Designing a minibinder against a SnoaL-like polyketide cyclase

The target is a SnoaL-like polyketide cyclase from Pseudomonadota, or possibly one domain of it.

Target sequence: MTNSAQIERNRTVVAEFLDGTHSGRFEVIEDTVAETIVTHGFPGGNPDSRESYRQWFLGFQAGFTVVGFDVPAMVADEESVAVRWEFTVDHTGPFAGVPATGKRITFDGTAFYRLENGRIVETWLHIDQLSLLGQVGALPAMANAA

The starting binder has 63 residues: SREEEIKEVLRFFLLRLQYAREFFQFSSSGNSGFSPEFQRDFLENFLQTLRIMFRFLERILER

The predicted pose of the binder on its target:
Amino acid sequence: MTNSAQIERNRTVVAEFLDGTHSGRFEVIEDTVAETIVTHGFPGGNPDSRESYRQWFLGFQAGFTVVGFDVPAMVADEESVAVRWEFTVDHTGPFAGVPATGKRITFDGTAFYRLENGRIVETWLHIDQLSLLGQVGALPAMANAA
Amino acid sequence: SREEEIKEVLRFFLLRLQYAREFFQFSSSGNSGFSPEFQRDFLENFLQTLRIMFRFLERILER
Repeated sequence: MTNSAQIERNRTVVAEFLDGTHSGRFEVIEDTVAETIVTHGFPGGNPDSRESYRQWFLGFQAGFTVVGFDVPAMVADEESVAVRWEFTVDHTGPFAGVPATGKRITFDGTAFYRLENGRIVETWLHIDQLSLLGQVGALPAMANAA
Repeated sequence: SREEEIKEVLRFFLLRLQYAREFFQFSSSGNSGFSPEFQRDFLENFLQTLRIMFRFLERILER
């Protein structure tokens, strides 16, 4: 496999993973993620298996109805892919201790993926949590006790 | 192109810096509620991804 073909394979795997996990097709995790997945920066805990990763997506998205997910930028090399993402949802259920507000919100972040043999083996997630929590009305609710 | 790839990596870096600045400005307000454990995880994640970004730049420049 040429370096260029390997880079394109890595980009495709991450794109398919992101599309599936943000359109309700969580079965893509079986094809795109290694069972020995190591994760970093996941609110609520870092998944360490395909099943716990699926459960993390379900838990995070439970209070929302997905409107759209966009990847404005993707950079890849022979080992890794980095993305800048934007997630638009309607706040239709409880999230962070706050009941549904009905608001449409957009928040963003980055994610870095390390791949081996066409599967994600390690990932680093960065969500703009202040923007997310602020828009759902959890700030200063998250800081109430202070 | 190489130049566009470098620009995107730098944009990732600048976004991460902006995100960190906003986070620590809120955390320093004294009533944020963010635990020391949460702040440490944020810093560790930032440092790990900084290493990845430098590797991206190194490999782009070698191409």

The site is a face of β-sheet, running from target V75 across F112 to H126, with a helix carrying L130 at one edge. The binder lays two helices against it. All structures and binding outcomes here are computational estimates, and none has been measured. Each mutant is made from, and compared with, the best design so far, called the reference.

1. What happens with F to Y at position 34 and F to L at position 56? Predicted affinity increases, and the mutant becomes the reference. In the binder's loop, Y34 gives up contact with target L130 and only grazes Q129. In helix 2, L56 touches just target A76 and D77, where the ring reached from V75 to F112. Elsewhere, binder Y19 meets target H126 and binder R63 hydrogen-bonds to the target's A76 backbone. A smaller side chain may let the helices settle better, though neither edit is tested alone.

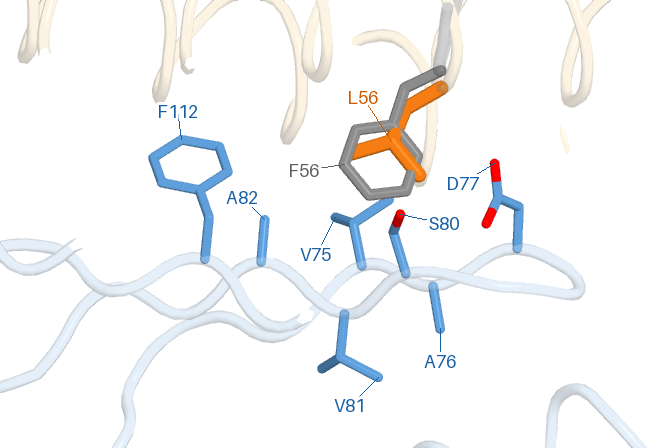
F to L at position 56 beside target V75, A76, D77 and F112, with the old side chain gray, the new one orange and target residues blue. The close-ups each come from a single predicted structure, whose polar contacts are dashed; the text counts only contacts that most of the models share.

2. How does the binder fare with F to D at position 12 and E to S at position 22? It is expected to be a much weaker binder, and no reliable bound arrangement emerges. In helix 1, F12 lay against target V75, A82, V83, R84 and T110, while E22 sat near the like charge of target D128. Putting a carboxylate into the largely nonpolar patch around position 12 is a plausible cause.

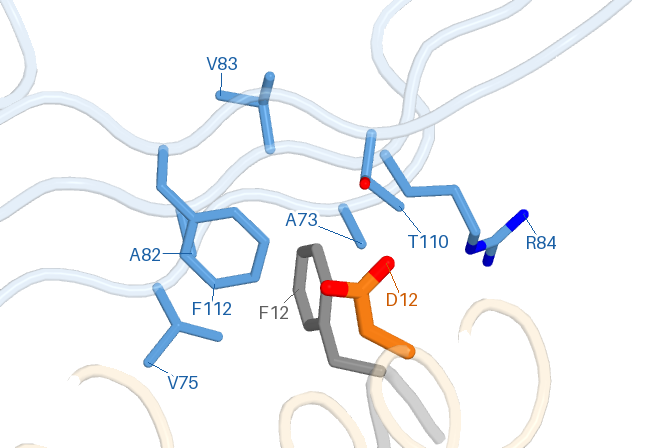
F to D at position 12, with the mutant laid onto the earlier pose, near target V75, A82, R84 and T110.

3. What about Y to W at position 34 and L to I at position 56? Predicted binding is about the same, so the reference stays. W34 makes no consistent contact, and I56 trades target A76 for V75 while keeping D77. Either aliphatic isomer seems acceptable at position 56.

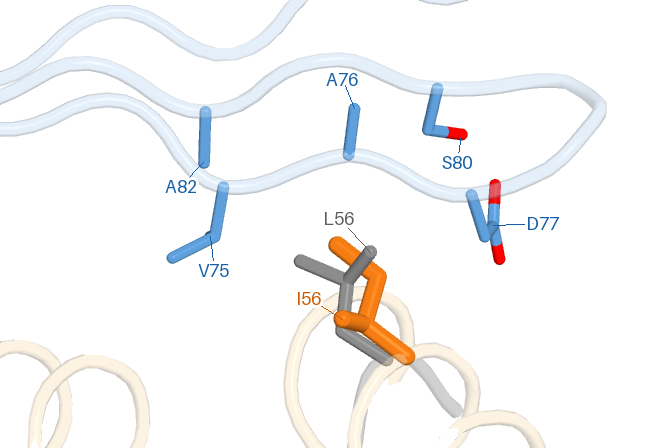
L to I at position 56, near target V75, A76 and D77.

4. What follows from R to V at position 16 and E to D at position 22? Predicted binding is far stronger, and both edits carry forward. R16 hydrogen-bonded to target H126; V16 instead rests against both H126 and F112, and binder T49 gains a hydrogen bond to H126. D22 remains near target D128 but also touches L130. A compact nonpolar group probably suits this aromatic patch better than a long charged one, although the two edits share the gain.

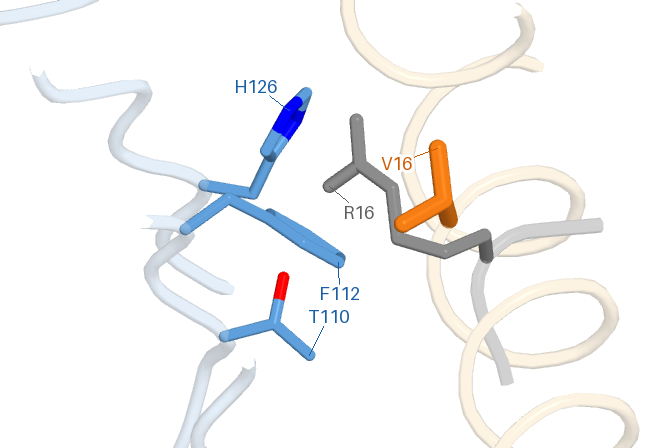
R to V at position 16, with target T110, F112 and H126.

5. Where do Y to F at position 34 and R to N at position 63 lead? The mutant scores below the reference. In the reference, Y34 now hydrogen-bonds to target Q129, and R63 to the target's A76 backbone. Neither replacement keeps a lasting contact. The missing hydroxyl may matter, but with both bonds gone the cost cannot be assigned to one.

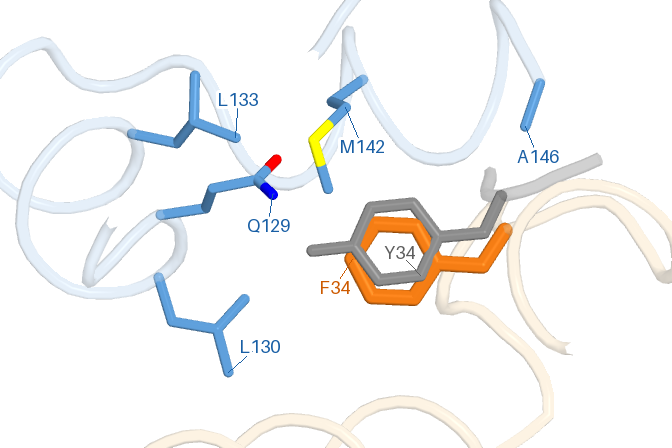
Y to F at position 34, near target Q129, L130 and L133.

6. What is the effect of V to T at position 16 and F to Y at position 46? The pair is predicted to destabilize the complex. T16 gains a hydrogen bond to target T110 but loses F112, while binder position 46 only brushes target H126 with either ring. This suggests that a polar bond is a poor trade for nonpolar contact at position 16.

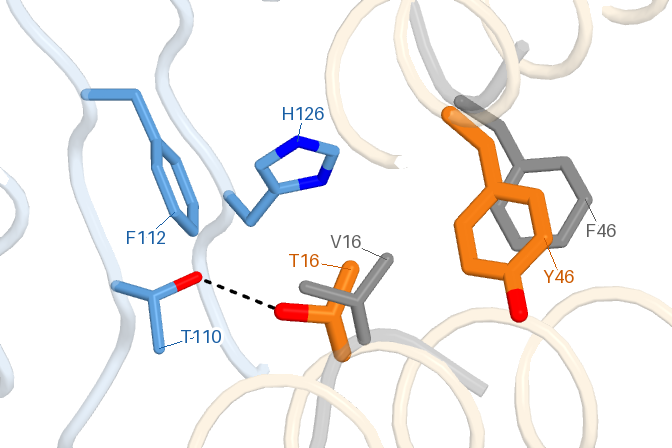
V to T at position 16 and F to Y at position 46, with target T110, F112 and H126.

7. Suppose the edits are E to K at position 5 and L to H at position 15? Predicted affinity decreases. Position 5 skims target V75 before and after. L15 lay against target R84 and T110, whereas H15 keeps only R84, and binder R11 loses its contact with R84. A rigid, polar ring may fit this spot less well than leucine.

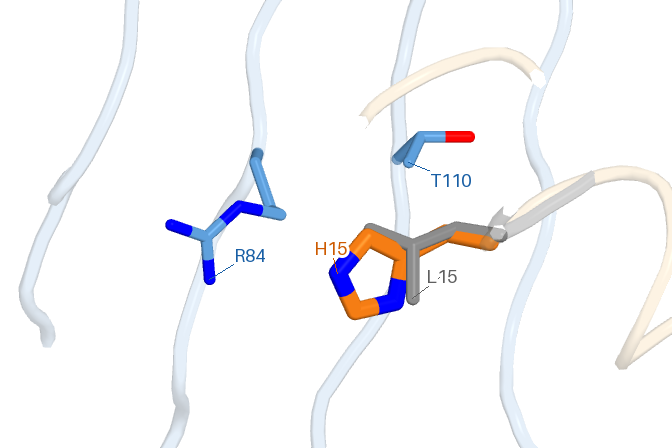
L to H at position 15, beside target R84 and T110.

8. How do Y to I at position 19 and I to L at position 52 compare? The mutant is expected to be a stronger binder and becomes the reference. Y19 hydrogen-bonded to target D108 and touched G109, H126 and D128; I19 drops the bond and lies along H126, I127 and D128. L52 keeps the same target partners, F112 and W124. Binder L15 now reaches target D108, and binder F12 shifts toward T110 and A111, so the smaller residue at 19 may let helix 1 reseat itself.

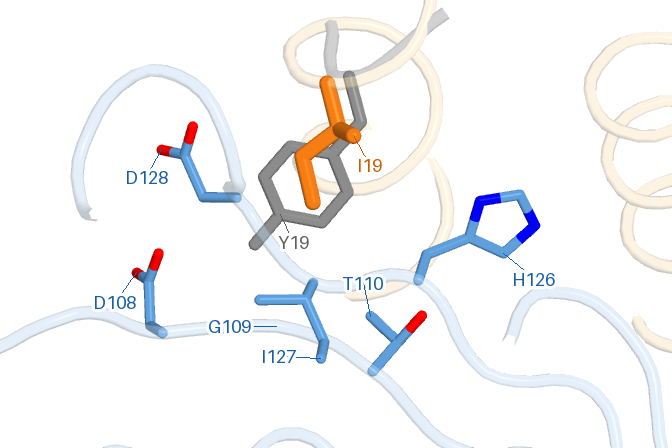
Y to I at position 19, among target D108, H126, I127 and D128.

9. What comes of F to L at both positions 23 and 42? The mutant scores level with the reference and is not kept. L23 meets target Q129 and L130, where the ring hardly reached L130, and L42 loses a faint contact with target H126. Both positions appear peripheral.

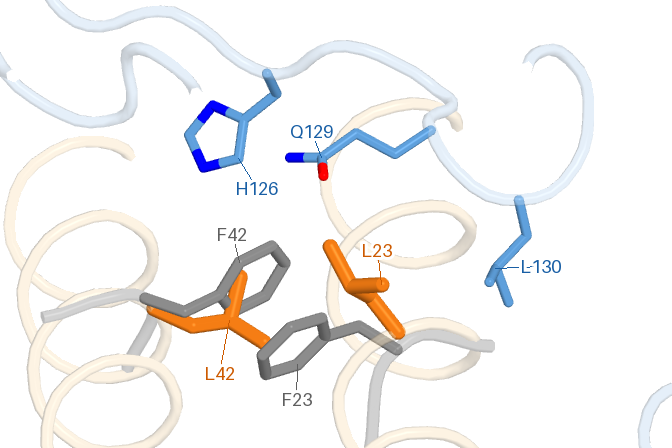
F to L at positions 23 and 42, with target H126, Q129 and L130.

10. And L to F at position 15 with T to I at position 49? Predicted binding is weaker. F15 keeps target D108, G109 and T110 but loses R84. I49 adds contact with target W124 but cannot make threonine's hydrogen bond to H126. Either an awkward ring or the missing bond could be responsible.

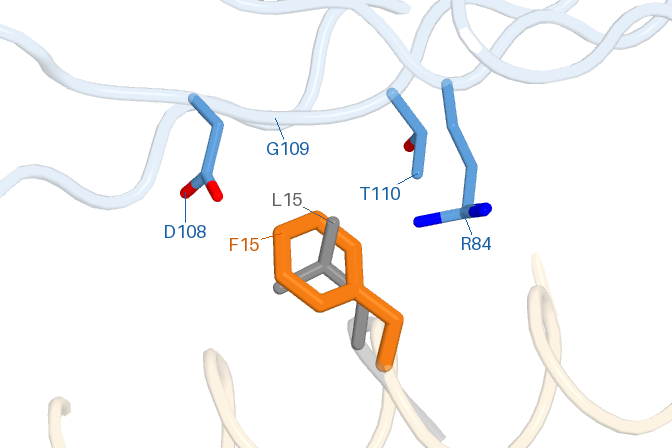
L to F at position 15, with target R84, D108, G109 and T110.

11. What do R to E at position 11 and Q to R at position 18 do? Predicted affinity is essentially unchanged. E11 removes a like-charge pairing with target R84 but scarcely contacts it, and binder E8 loses its salt bridge to R84. R18, replacing a residue with no regular partner, bridges to target D108 and D128. These bridges bring no net gain, perhaps because water competes for exposed charges.

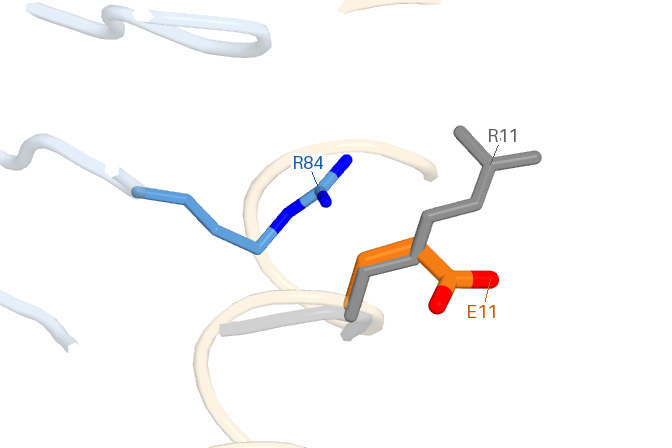
R to E at position 11, beside target R84.

12. What results from F to Y at position 26 and R to M at position 63? The complex is predicted to be about as stable as before. Y26 retains target L130, L139 and M142, losing P140. M63 exchanges the hydrogen bond to the target's A76 backbone for contact with target I7. That bond thus looks replaceable, which hints that Y34 mattered in mutant 5.

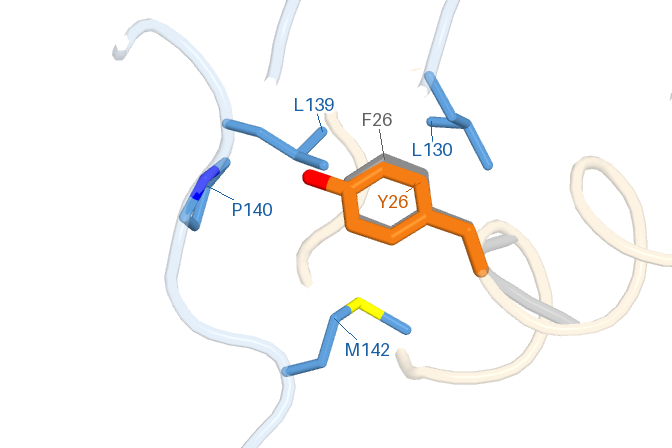
F to Y at position 26, against target L130, L139, P140 and M142.

13. What if the edits are R to Q at position 59 and I to E at position 60? This mutant is expected to be a weaker binder. Q59 still touches target D77 but loses the salt bridges to D77 and E79, and E60 makes only glancing contact with target V75 and A76. Removing a positive charge and adding a negative one probably suits this acidic edge poorly, even though binder R55 picks up a bridge to D77.

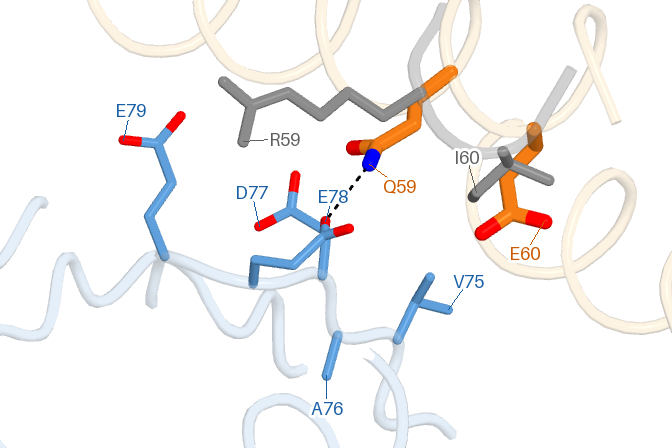
R to Q at position 59 and I to E at position 60, near target V75, A76, D77 and E79.

14. How does the complex respond to L to A at position 56 and R to T at position 59? Predicted affinity falls sharply, and the binder shifts on the target. In the reference, L56 spans target V75, D77 and F112; A56 reaches only V75. T59 loses hold of target D77 and E79. Losing nonpolar bulk and charge together likely unmoors this end of helix 2.

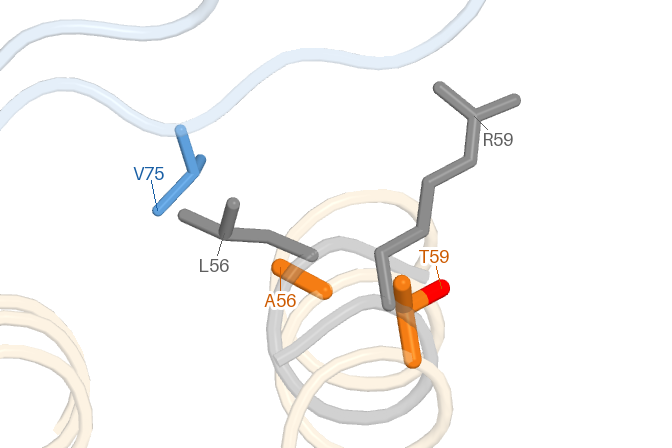
L to A at position 56 and R to T at position 59 near target V75, with the old binder laid onto the new pose.

15. What about F to Y at position 12 and L to V at position 56? Predicted binding hardly changes. Y12 keeps most of the ring's contacts, adds target R84 and hydrogen-bonds to the target's F112 backbone. V56 touches only F112. Both edits may be tolerated, or a gain at one may offset a loss at the other.

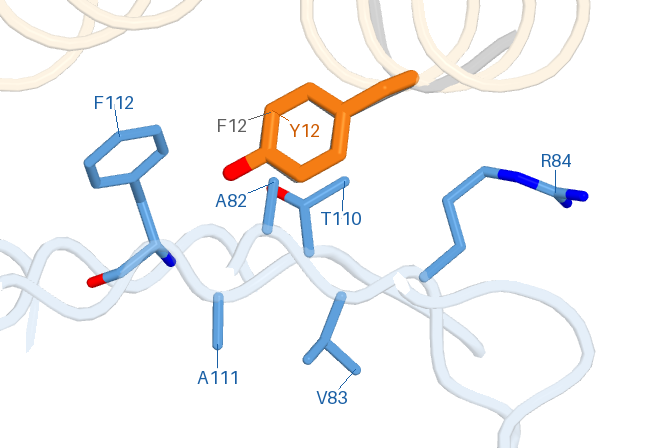
F to Y at position 12, with target A82, R84, T110 and F112.

16. What happens with F to L at position 26 and L to I at position 52? The mutant scores below the reference. F26 covered target L130, L139, P140 and M142, while L26 reaches L130 alone. I52 still meets target F112 and W124, though binder Q48 loses contact with W124. The shrunken cover at 26 is the more visible loss, but this mutant also undoes an edit from mutant 8.

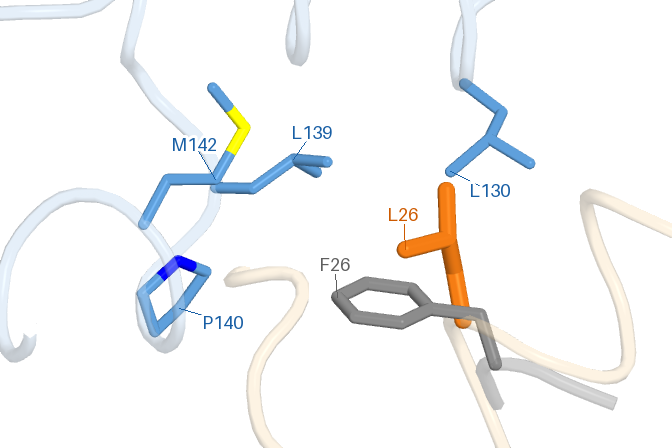
F to L at position 26, with target L130, L139, P140 and M142.

17. How do R to D at position 11 and L to M at position 15 fare? Predicted affinity holds steady. D11 touches target R84, but binder E8 again loses its bridge there. M15 keeps target D108, G109 and T110 and loses R84, just as F15 did. Losing R84 therefore need not be costly, and methionine's flexibility may let it fit where rings do not.

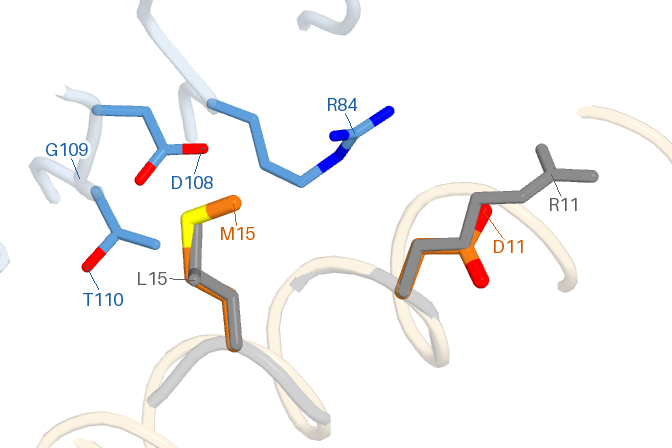
L to M at position 15 and R to D at position 11, with target R84, D108, G109 and T110.

18. What follows from F to S at position 12 and L to R at position 17? The mutant scores about the same as the reference. S12 only grazes target A73, R84 and T110, giving up the ring's broad contact, and position 17 has no regular partner either way. The contacts do not explain this tolerance. It suggests that the drop in mutant 2 involved more than a missing ring, perhaps the charge of D12 or the edit at 22.

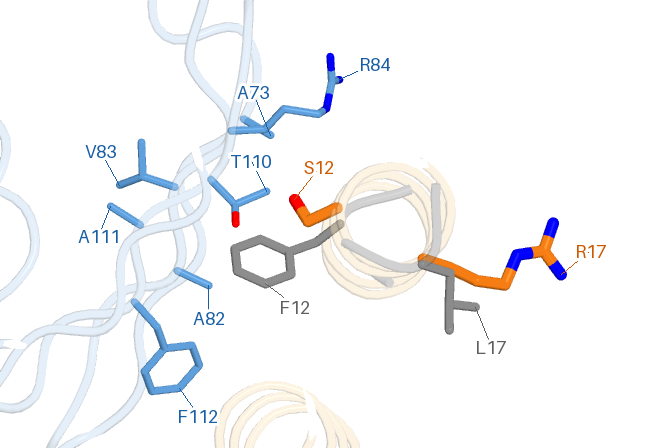
F to S at position 12 and L to R at position 17, with target A73, A82, R84, T110 and F112.

19. What comes of D to E at position 22 and R to K at position 59? Predicted binding is neither stronger nor weaker. E22 stays near target D128, and K59 touches target D77 without forming either salt bridge. A nearby positive charge may thus be enough at 59. Restoring E22 at no apparent cost also points to V16 as the likelier source of the gain in mutant 4.

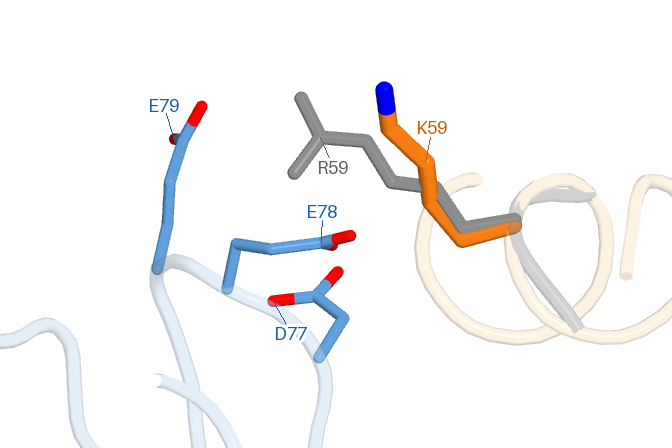
R to K at position 59, near target D77, E78 and E79.

The best design overall is mutant 8, which carries Y34 and L56 from mutant 1, V16 and D22 from mutant 4, and its own I19 and L52. Its predicted binding is far stronger than that of the starting design, and its interface is modelled with confidence.

Final sequence: SREEEIKEVLRFFLLVLQIARDFFQFSSSGNSGYSPEFQRDFLENFLQTLRLMFRLLERILER

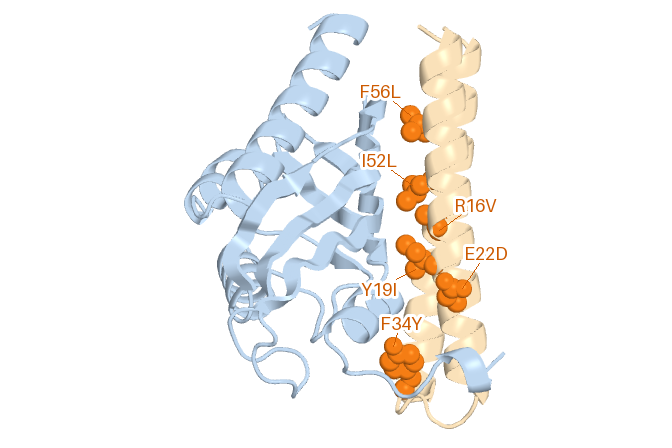
The final complex, with the target pale blue, the binder pale orange and the side chains that differ from the start as orange spheres.

The predictions favor moderately sized nonpolar side chains across this target's sheet: V at binder position 16 by target T110 and H126, I at 19 along H126 to D128, L or M at 15 over D108 to T110, L at 52 against F112 and W124, and L or a similar residue at 56. They favor an aromatic ring at 26 for the patch around target L130 and L139, and a positive charge at 59 facing target D77 and E79. Binder N45, Q48 and T49 supply hydrogen bonds around target W124 and H126, and Y34 appears worth keeping. Position 12 makes many contacts yet accepts F, Y or S, while rearranging charges at 11 and 18 brings no predicted gain.

Since every edit came in a pair, the warnings are inferences. The predictions argue against aspartate at 12, rings at 15, polar or charged residues at 16, a smaller side chain at 26, alanine at 56, and a neutral 59 or acidic 60 beside the target's acidic edge.